The site on this thioredoxin from Alistipes poses a mixed chemical problem. An exposed tryptophan and a phenylalanine offer nonpolar surface, but they lie among polar loop backbone, a pair of cysteines and several charged side chains. A minibinder, here of 63 residues, has to cover the rings while compensating nearby polar groups for the water they lose.

Target sequence: MKRLLLLTVAAAFVACGQKPAGNSVDSIRSSDGVEVLSFHAKKRCPTCIAIENLTREVVEADFAAQLADSSLVFRVVNISEEEALADKYEVTWSSLLVIRHRKGAERVTDLTESAFANARTNPEKFKAELRAAIRKQLDR

Starting binder: SMKELREEAEKISKYLDKLAAKRGLTANNVKVLKAMTDEDLLLQFEQLIKSLKRNRRRDAAEQ

Backbone model:
Amino acid sequence: MKRLLLLTVAAAFVACGQKPAGNSVDSIRSSDGVEVLSFHAKKRCPTCIAIENLTREVVEADFAAQLADSSLVFRVVNISEEEALADKYEVTWSSLLVIRHRKGAERVTDLTESAFANARTNPEKFKAELRAAIRKQLDR
Amino acid sequence: SMKELREEAEKISKYLDKLAAKRGLTANNVKVLKAMTDEDLLLQFEQLIKSLKRNRRRDAAEQ
Repeated sequence: MKRLLLLTVAAAFVACGQKPAGNSVDSIRSSDGVEVLSFHAKKRCPTCIAIENLTREVVEADFAAQLADSSLVFRVVNISEEEALADKYEVTWSSLLVIRHRKGAERVTDLTESAFANARTNPEKFKAELRAAIRKQLDR
Repeated sequence: SMKELREEAEKISKYLDKLAAKRGLTANNVKVLKAMTDEDLLLQFEQLIKSLKRNRRRDAAEQ
């Protein structure tokens, strides 16, 4: 009895237009780029929801060009449905990661503490820190 | 009730203190925990337990 609406939103958000069975940007993940991963548990906490919404706002408003050319990809990940991915990045609960993929290597920036500290109480501070982290990963 | 919610959060907090003392939580988990509200923690606790149990099963299998 899974929440298909949540899966549909994630699939639609991937929005890769992939014609085969899946809507995925897996072809982008096999190349260089920056990936913003917003992990959430099955049950979502109020701050968890705020983190995802503010992150979506930043990537869509400030990185629209990078989203359009796929040099930046935003993914919302349910930990219960992607346990292998969560294990790879040592995610134990709701988390926010910004990952630079370059020639098969990964450089991970973990913003989870900042996100929980600021998303509801200082949302503009959180957004500024996220924006800076994404720009840094894009430049390098 | 609010009393029951507060009592449950207290039990979870005490359990996490013991787990951290035994190095069952990473340093990053402790930093995030300190940044959470009680409500955030209560809703995240089930996922934390699932993740810790999965890690222990994996570690045991790798012996």

All structures and outcomes here are computed predictions, and none has been tested experimentally.

At the start, the binder's second helix lies against target Trp93 and Phe116, while its third runs from the region of target Cys45 to the acidic pair Glu83 and Asp87. Each mutant is made from, and compared with, the parent, meaning the best design so far.

## Mutant 1: L48V and R58S

In the binder's third helix, Leu48 rests on target Trp93 and Arg58 forms a salt bridge with target Asp87. Shortening both gives a large predicted loss. The mutant has no reliable placement on the target. Reduced ring coverage and a missing charge pair are both plausible causes.

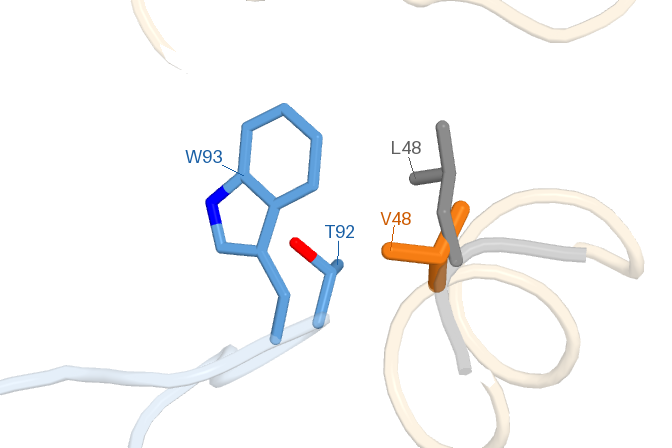
L48V overlaid on the parent's pose near target Thr92 and Trp93, with the old side chain gray, the new one orange and target residues blue. In every panel, a dashed line is a polar contact in that particular model; only those that persist from model to model count as bonds in the text.

## Mutant 2: D40S

Binder Asp40, early in the third helix, touches target Cys45 and Phe116 and hydrogen bonds to the backbone and side chain of Thr47. With serine here, the design ranks far lower, and its binding mode is uncertain. A short, neutral hydroxyl probably cannot replace the carboxylate as a partner for Thr47.

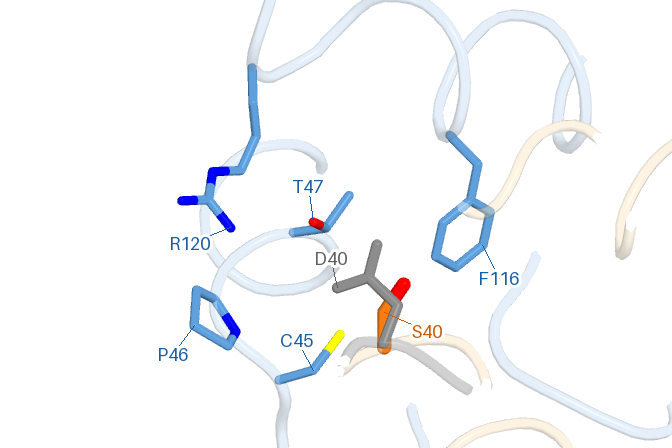
D40S beside target Cys45, Thr47 and Phe116.

## Mutant 3: A35K and Q44F

Ala35, in the binder's second helix, touches target Phe116 and Ala117. Gln44, in the third, meets target Cys48 and Trp93 and hydrogen bonds to the Ser94 backbone. The mutant ranks far lower and yields no dependable complex. Phenylalanine's bulk and inability to make that bond may explain this, although the lysine could also contribute.

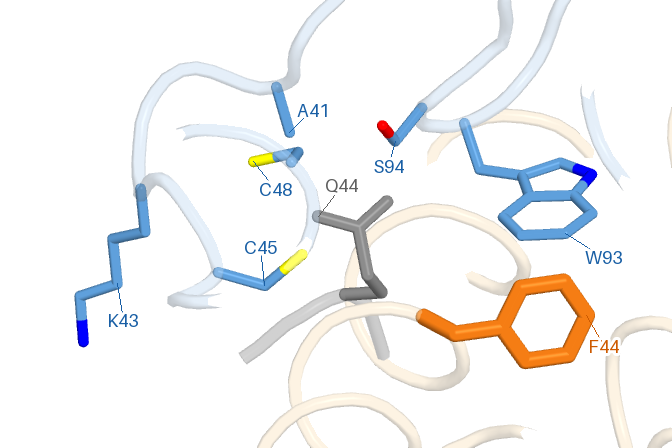
Q44F among target Cys45, Cys48, Trp93 and Ser94.

## Mutant 4: L33M and Q47E

Binder Leu33 lies on target Trp93 from the second helix, and binder Gln47 meets target Ala41 and Ile79 from the third. The predicted loss is large. Both replacements keep those contacts, but binder Ser51 loses its hydrogen bond to the target Thr92 backbone. Placing a charge against nonpolar neighbours may be costly, though neither mutation is tested alone.

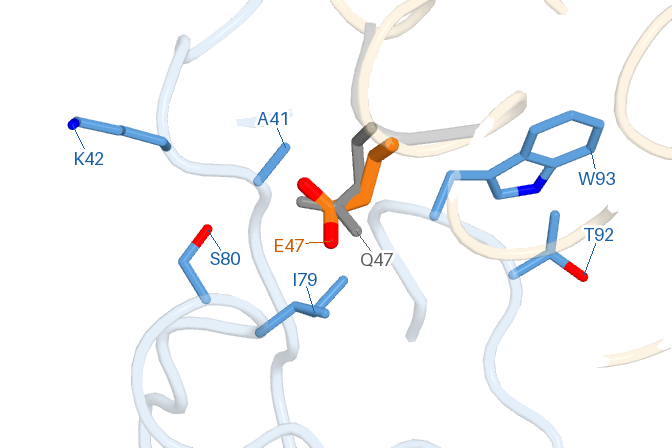
Q47E near target Ala41, Ile79 and Thr92.

## Mutant 5: A35K and Q44E

Lysine again replaces binder Ala35 beside target Phe116 and Ala117, while Gln44, the binder's partner for the target Ser94 backbone, becomes glutamate. This mutant ranks far higher and becomes the parent.

Lys35 adds contact with target Glu113. Glu44 keeps the backbone bond, gains one to the Ser94 side chain, and touches target Cys45 in place of Cys48. A carboxylate appears well suited to these donors. Only position 44 differs from mutant 3, so glutamate is clearly preferred to phenylalanine, but the lysine's share of the gain is unknown.

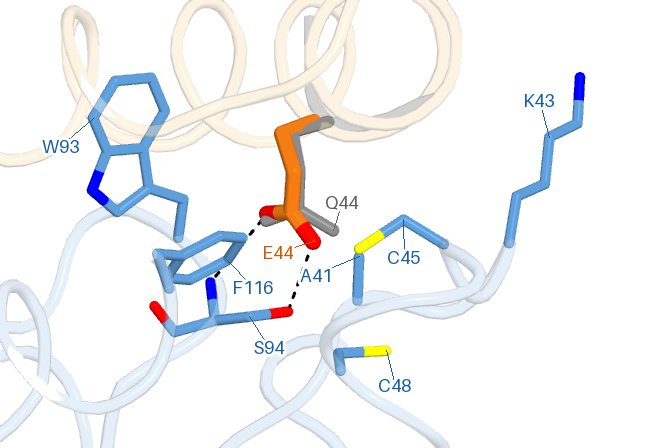
Q44E with target Cys45, Trp93 and Ser94.

## Mutant 6: M36R and Q47M

Met36, in the loop between the binder's second and third helices, spans target Trp93 and Phe116, while binder Gln47 touches target Ala41 and Ile79. Mutating both brings a large predicted loss, with no trustworthy pose. Partly burying a charge at the aromatic patch is one possible cause, inseparable here from the change at 47.

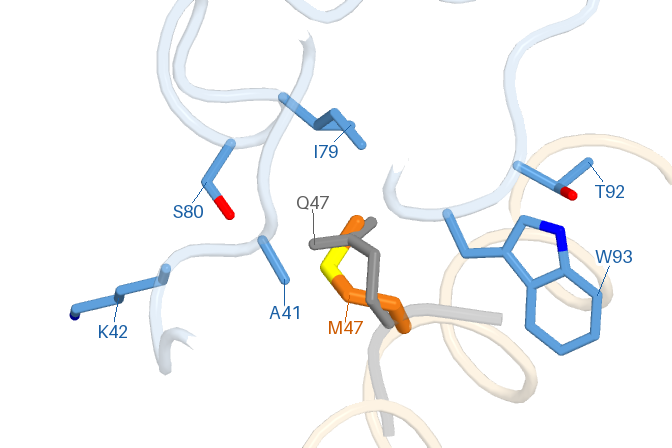
Q47M near target Ala41, Ile79 and Trp93.

## Mutant 7: L43I

Leu43, in the binder's third helix, leans on target Cys45. Its isomer ranks lower, despite touching target Lys43 and Arg44 as well as Cys45. The contacts do not explain the loss, though isoleucine's branch near the backbone may suit the helix less well.

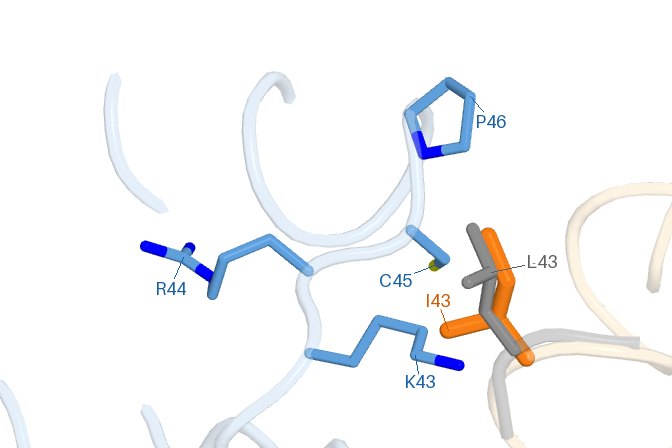
L43I against target Lys43, Arg44 and Cys45.

## Mutant 8: M36L and L43M

The binder's Met36, on target Trp93 and Phe116, and its Leu43, on target Cys45, exchange side chains. The result ranks far below the parent. Those contacts persist, and Met43 also reaches target Lys43, so the cause is unclear. Exact shape may matter at one or both positions.

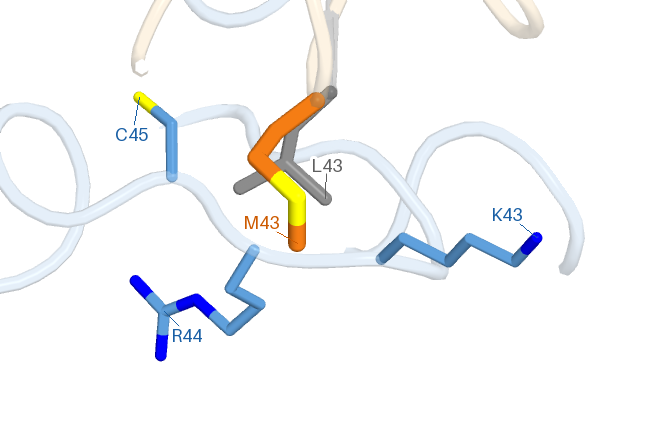
L43M by target Lys43, Arg44 and Cys45, with the parent overlaid on the mutant's pose.

## Mutant 9: E44Q and E46D

Binder Glu44, bonded to target Ser94, reverts to glutamine, and binder Glu46, which pairs with target Lys43 from the same helix, is shortened. Together they give a predicted loss. Gln44 retains the bond to the Ser94 backbone but not to its side chain, and Asp46 only grazes Lys43. Either lost interaction could be responsible.

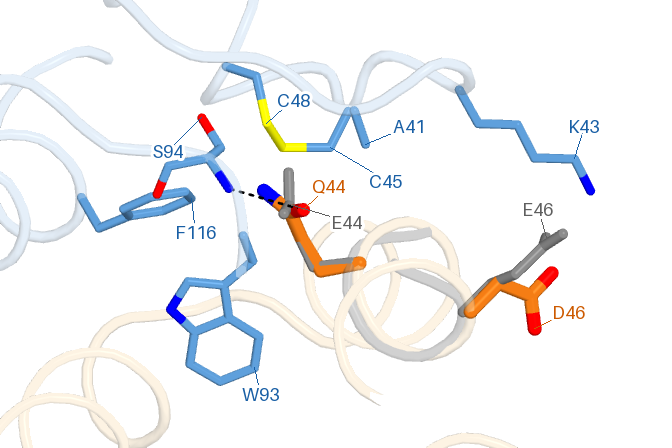
E44Q and E46D with target Lys43, Cys45, Trp93 and Ser94.

## Mutant 10: D40Y and S51L

Both positions make hydrogen bonds from the binder's third helix, Asp40 to target Thr47 and Ser51 to the target Thr92 backbone. The mutant ranks far lower and cannot be placed with confidence. The larger side chains probably crowd these spots and leave target backbone groups without partners.

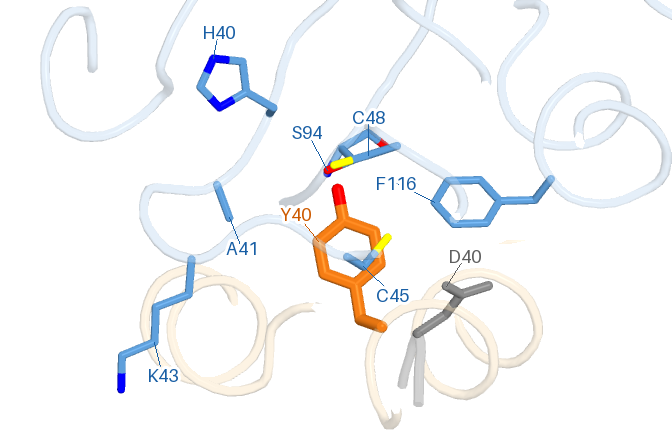
D40Y overlaid on the parent's pose near target Cys45, Cys48 and Phe116.

## Mutant 11: M36I and D40V

Branched nonpolar residues replace binder Met36, on target Trp93 and Phe116, and binder Asp40, at target Thr47. A large predicted loss follows, and no clear docking arrangement emerges. Valine's inability to reproduce the aspartate's bonds may be enough to explain it, so little can be concluded about Ile36.

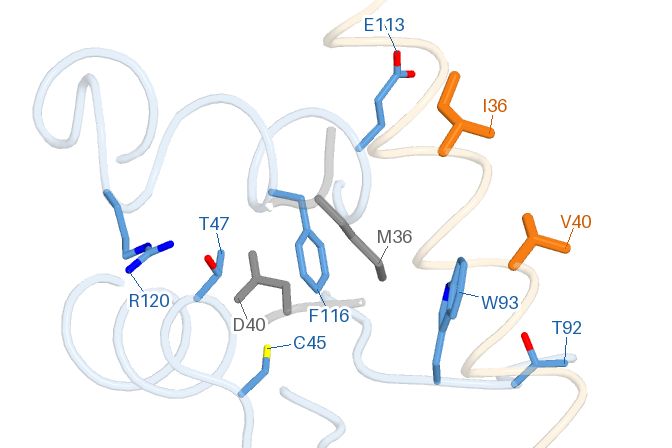
D40V and M36I overlaid on the parent's pose by target Thr47, Trp93 and Phe116.

## Mutant 12: D40L

Besides bonding to target Thr47, binder Asp40 touches target Cys45 and Phe116. Leucine, similar in outline but nonpolar, ranks far lower and leaves the pose unresolved. Together with the serine, tyrosine and valine mutants, this suggests that the position depends on the carboxylate itself.

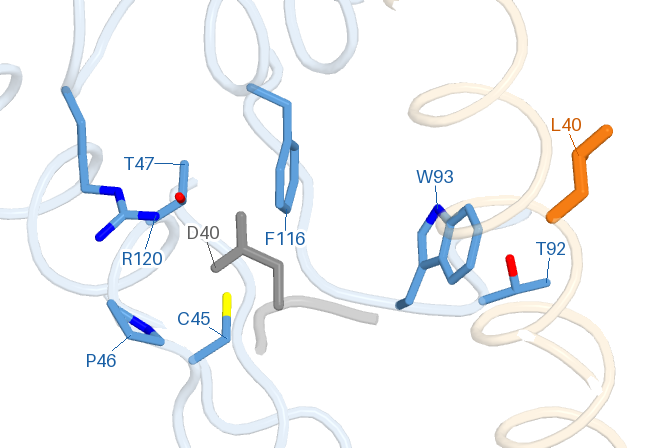
D40L overlaid on the parent's pose near target Cys45, Thr47, Phe116 and Arg120.

## Mutant 13: E46D

Binder Glu46, the salt bridge partner of target Lys43, is now shortened on its own. This is a predicted gain, and the mutation is carried forward. Asp46 makes only marginal contact with Lys43, so the bridge seems dispensable, but the contacts do not explain the improvement. Mutant 9 differs from this design only in having Gln44, which ties its loss to giving up Glu44.

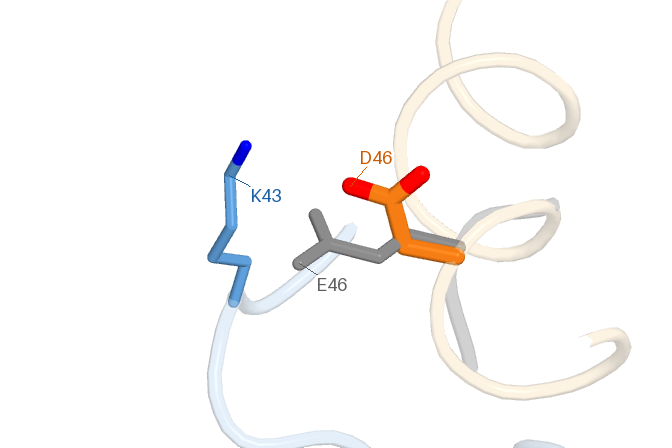
E46D beside target Lys43.

## Mutant 14: E39F

Glu39, near the start of the binder's third helix, rests against target Pro46. Phenylalanine leaves the ranking essentially unchanged and is not kept. It also touches Pro46, while binder Asp40 loses a salt bridge that the parent makes with target Arg120. Position 39 appears to tolerate quite different chemistry.

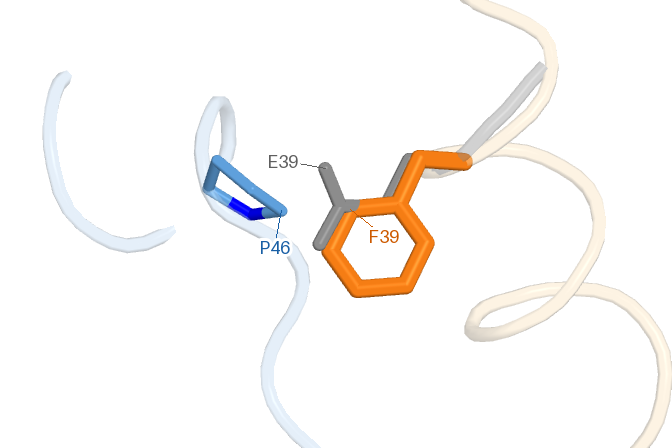
E39F against target Pro46.

## Mutant 15: V32I and S51T

Val32, in the binder's second helix, sits among target Trp93, Thr112, Glu113 and Phe116, and binder Ser51 bonds to the target Thr92 backbone. Enlarging each by one carbon produces a large predicted loss.

Both keep their partners, but contacts shift elsewhere. Binder Glu44 and Gln47 gain contact with target Phe116 and Trp93, respectively. Binder Asn28 loses its hydrogen bond to target Asp110, and binder Arg54 and Arg58 no longer nestle against target Asp87. Extra bulk at either position may nudge the helices.

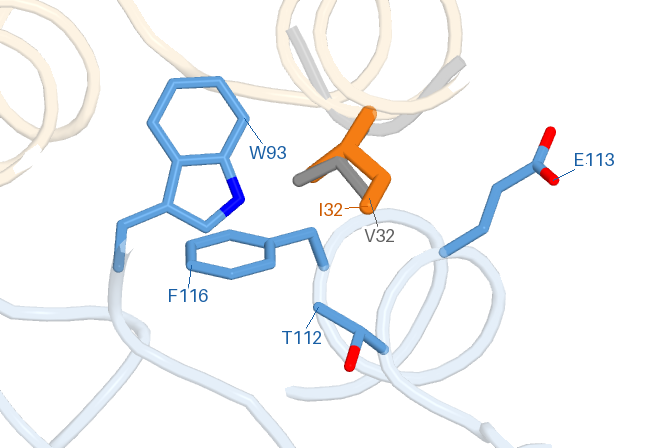
V32I among target Trp93, Thr112, Glu113 and Phe116.

## Mutant 16: R54L

Late in the third helix, binder Arg54 forms salt bridges with target Glu83 and Asp87. The leucine mutant ranks far lower. Leu54 scarcely reaches Glu83, binder Arg58 loses its packing against Asp87, and the bridge from binder Asp40 to target Arg120 disappears. The acidic patch apparently calls for a long, positive side chain.

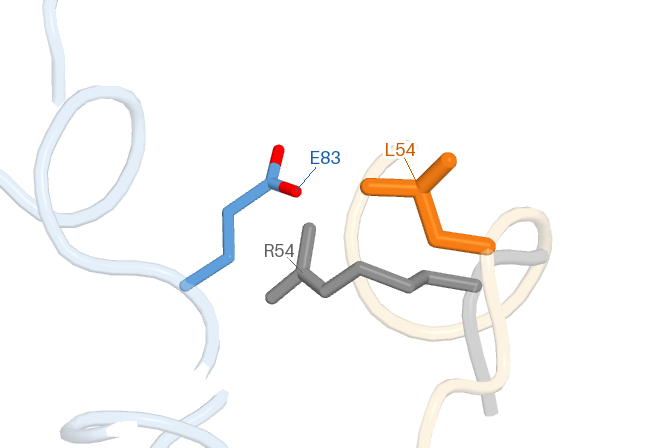
R54L near target Glu83, with the parent overlaid on the mutant's pose.

## Mutant 17: L25K and V32I

Leu25, in the loop after the binder's first helix, has no consistent target contact. It becomes lysine, while binder Val32, at target Trp93 and Phe116, again becomes isoleucine. The pair ranks higher, and both mutations pass into the parent.

Lys25 hydrogen bonds to the target Lys88 backbone and lies along target Glu90, while Ile32 keeps valine's partners. The binder's first helix also joins in: Leu16 touches target Thr92, Ala20 touches Glu90, and Arg23 forms a salt bridge with Glu90. In exchange, binder Asn28 loses its bond to target Asp110, and binder Asn29 and Glu44 lose packing against target Trp93 and Ser94, respectively.

The lysine plausibly helps widen the interface, but its effect is not isolated. Since Ile32 is acceptable here, S51T becomes the likelier source of the loss in mutant 15.

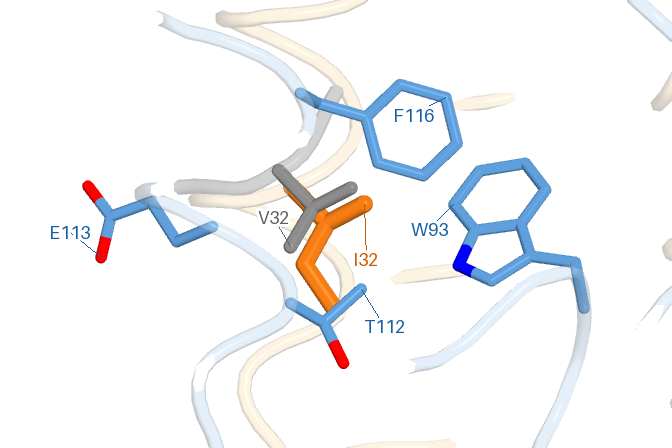
V32I with target Trp93, Thr112, Glu113 and Phe116.

## Mutant 18: K35R and L41I

Binder Lys35 lies across target Glu113, Phe116 and Ala117, while Leu41, in the binder's third helix, just brushes target Trp93. The mutant ranks level with the parent, which is retained. Arg35 adds a salt bridge to Glu113, Ile41 has no lasting contact, and binder Asp40 loses its bridge to target Arg120. These effects may be small or may cancel.

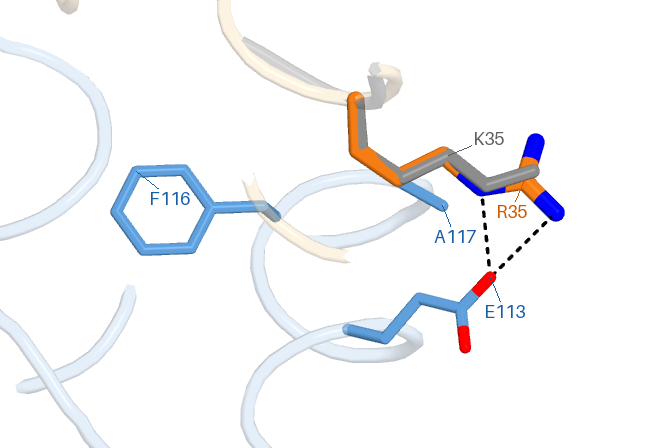
K35R beside target Glu113, Phe116 and Ala117.

## Mutant 19: K25Y and L33M

Binder Lys25 engages target Lys88 and Glu90, and binder Leu33 touches target Trp93. Replacing them gives no appreciable predicted gain or loss, so the parent stays.

Tyr25 bonds to the target Tyr89 backbone and contacts target Lys2, Tyr89 and Glu90, while Met33 remains on Trp93. Binder Lys35 gains a bridge to target Glu113 and binder Leu41 settles against Trp93, but binder Arg54 loses packing against target Asp87. One backbone bond may substitute for the other at position 25. The apparent tolerance of Met33 also points toward Q47E as the problem in mutant 4.

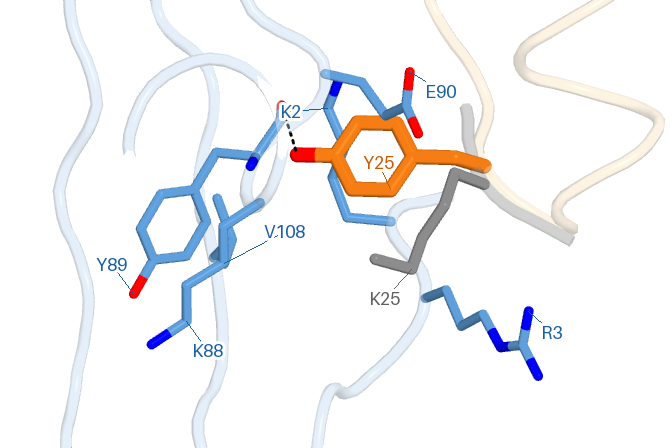
K25Y near target Lys2, Lys88, Tyr89 and Glu90.

## What the target wants

The best design is mutant 17, which carries L25K, V32I, A35K, Q44E and E46D. It ranks far higher than the starting binder, and its interface is predicted with confidence.

Final binder: SMKELREEAEKISKYLDKLAAKRGKTANNVKILKKMTDEDLLLEFDQLIKSLKRNRRRDAAEQ

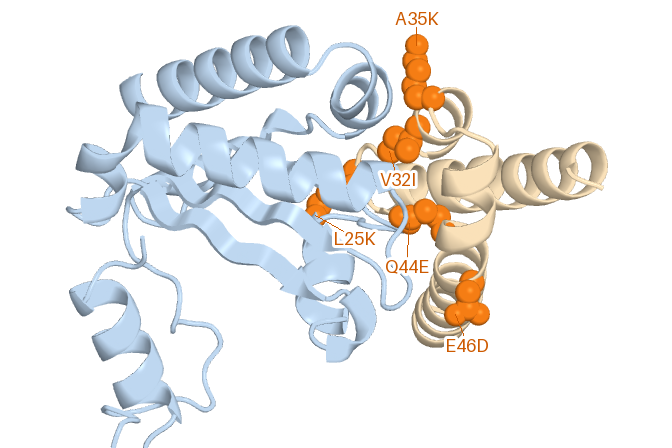
The final complex, with the target pale blue, the binder pale orange and side chains that differ from the start as orange spheres.

The predictions favor a nonpolar cover over target Trp93 and Phe116, flanked by well-placed charges. The clearest evidence concerns the binder's third helix, with aspartate at 40 for target Thr47, glutamate at 44 for target Ser94, and arginine at 54 for target Glu83 and Asp87. On that helix, leucine also ranks above isoleucine at 43, and aspartate above glutamate at 46.

The cover comes from binder Ile32, Leu33, Met36 and Leu48, with Lys35 at its edge. Paired mutations give less certain support for keeping binder Met36, Gln47, Leu48, Ser51 and Arg58, and for a long hydrogen bond donor at 25 that reaches the target backbone near Glu90. Binder positions 33, 35 and 39 appear to allow some variation.

The changes to avoid are removing the carboxylate at 40 or 44, making 54 nonpolar and, more tentatively, enlarging 51 or putting an acid at 47. Even conservative nonpolar swaps around 36 and 43 deserve caution, since a mutant can keep or extend its contacts and still rank lower.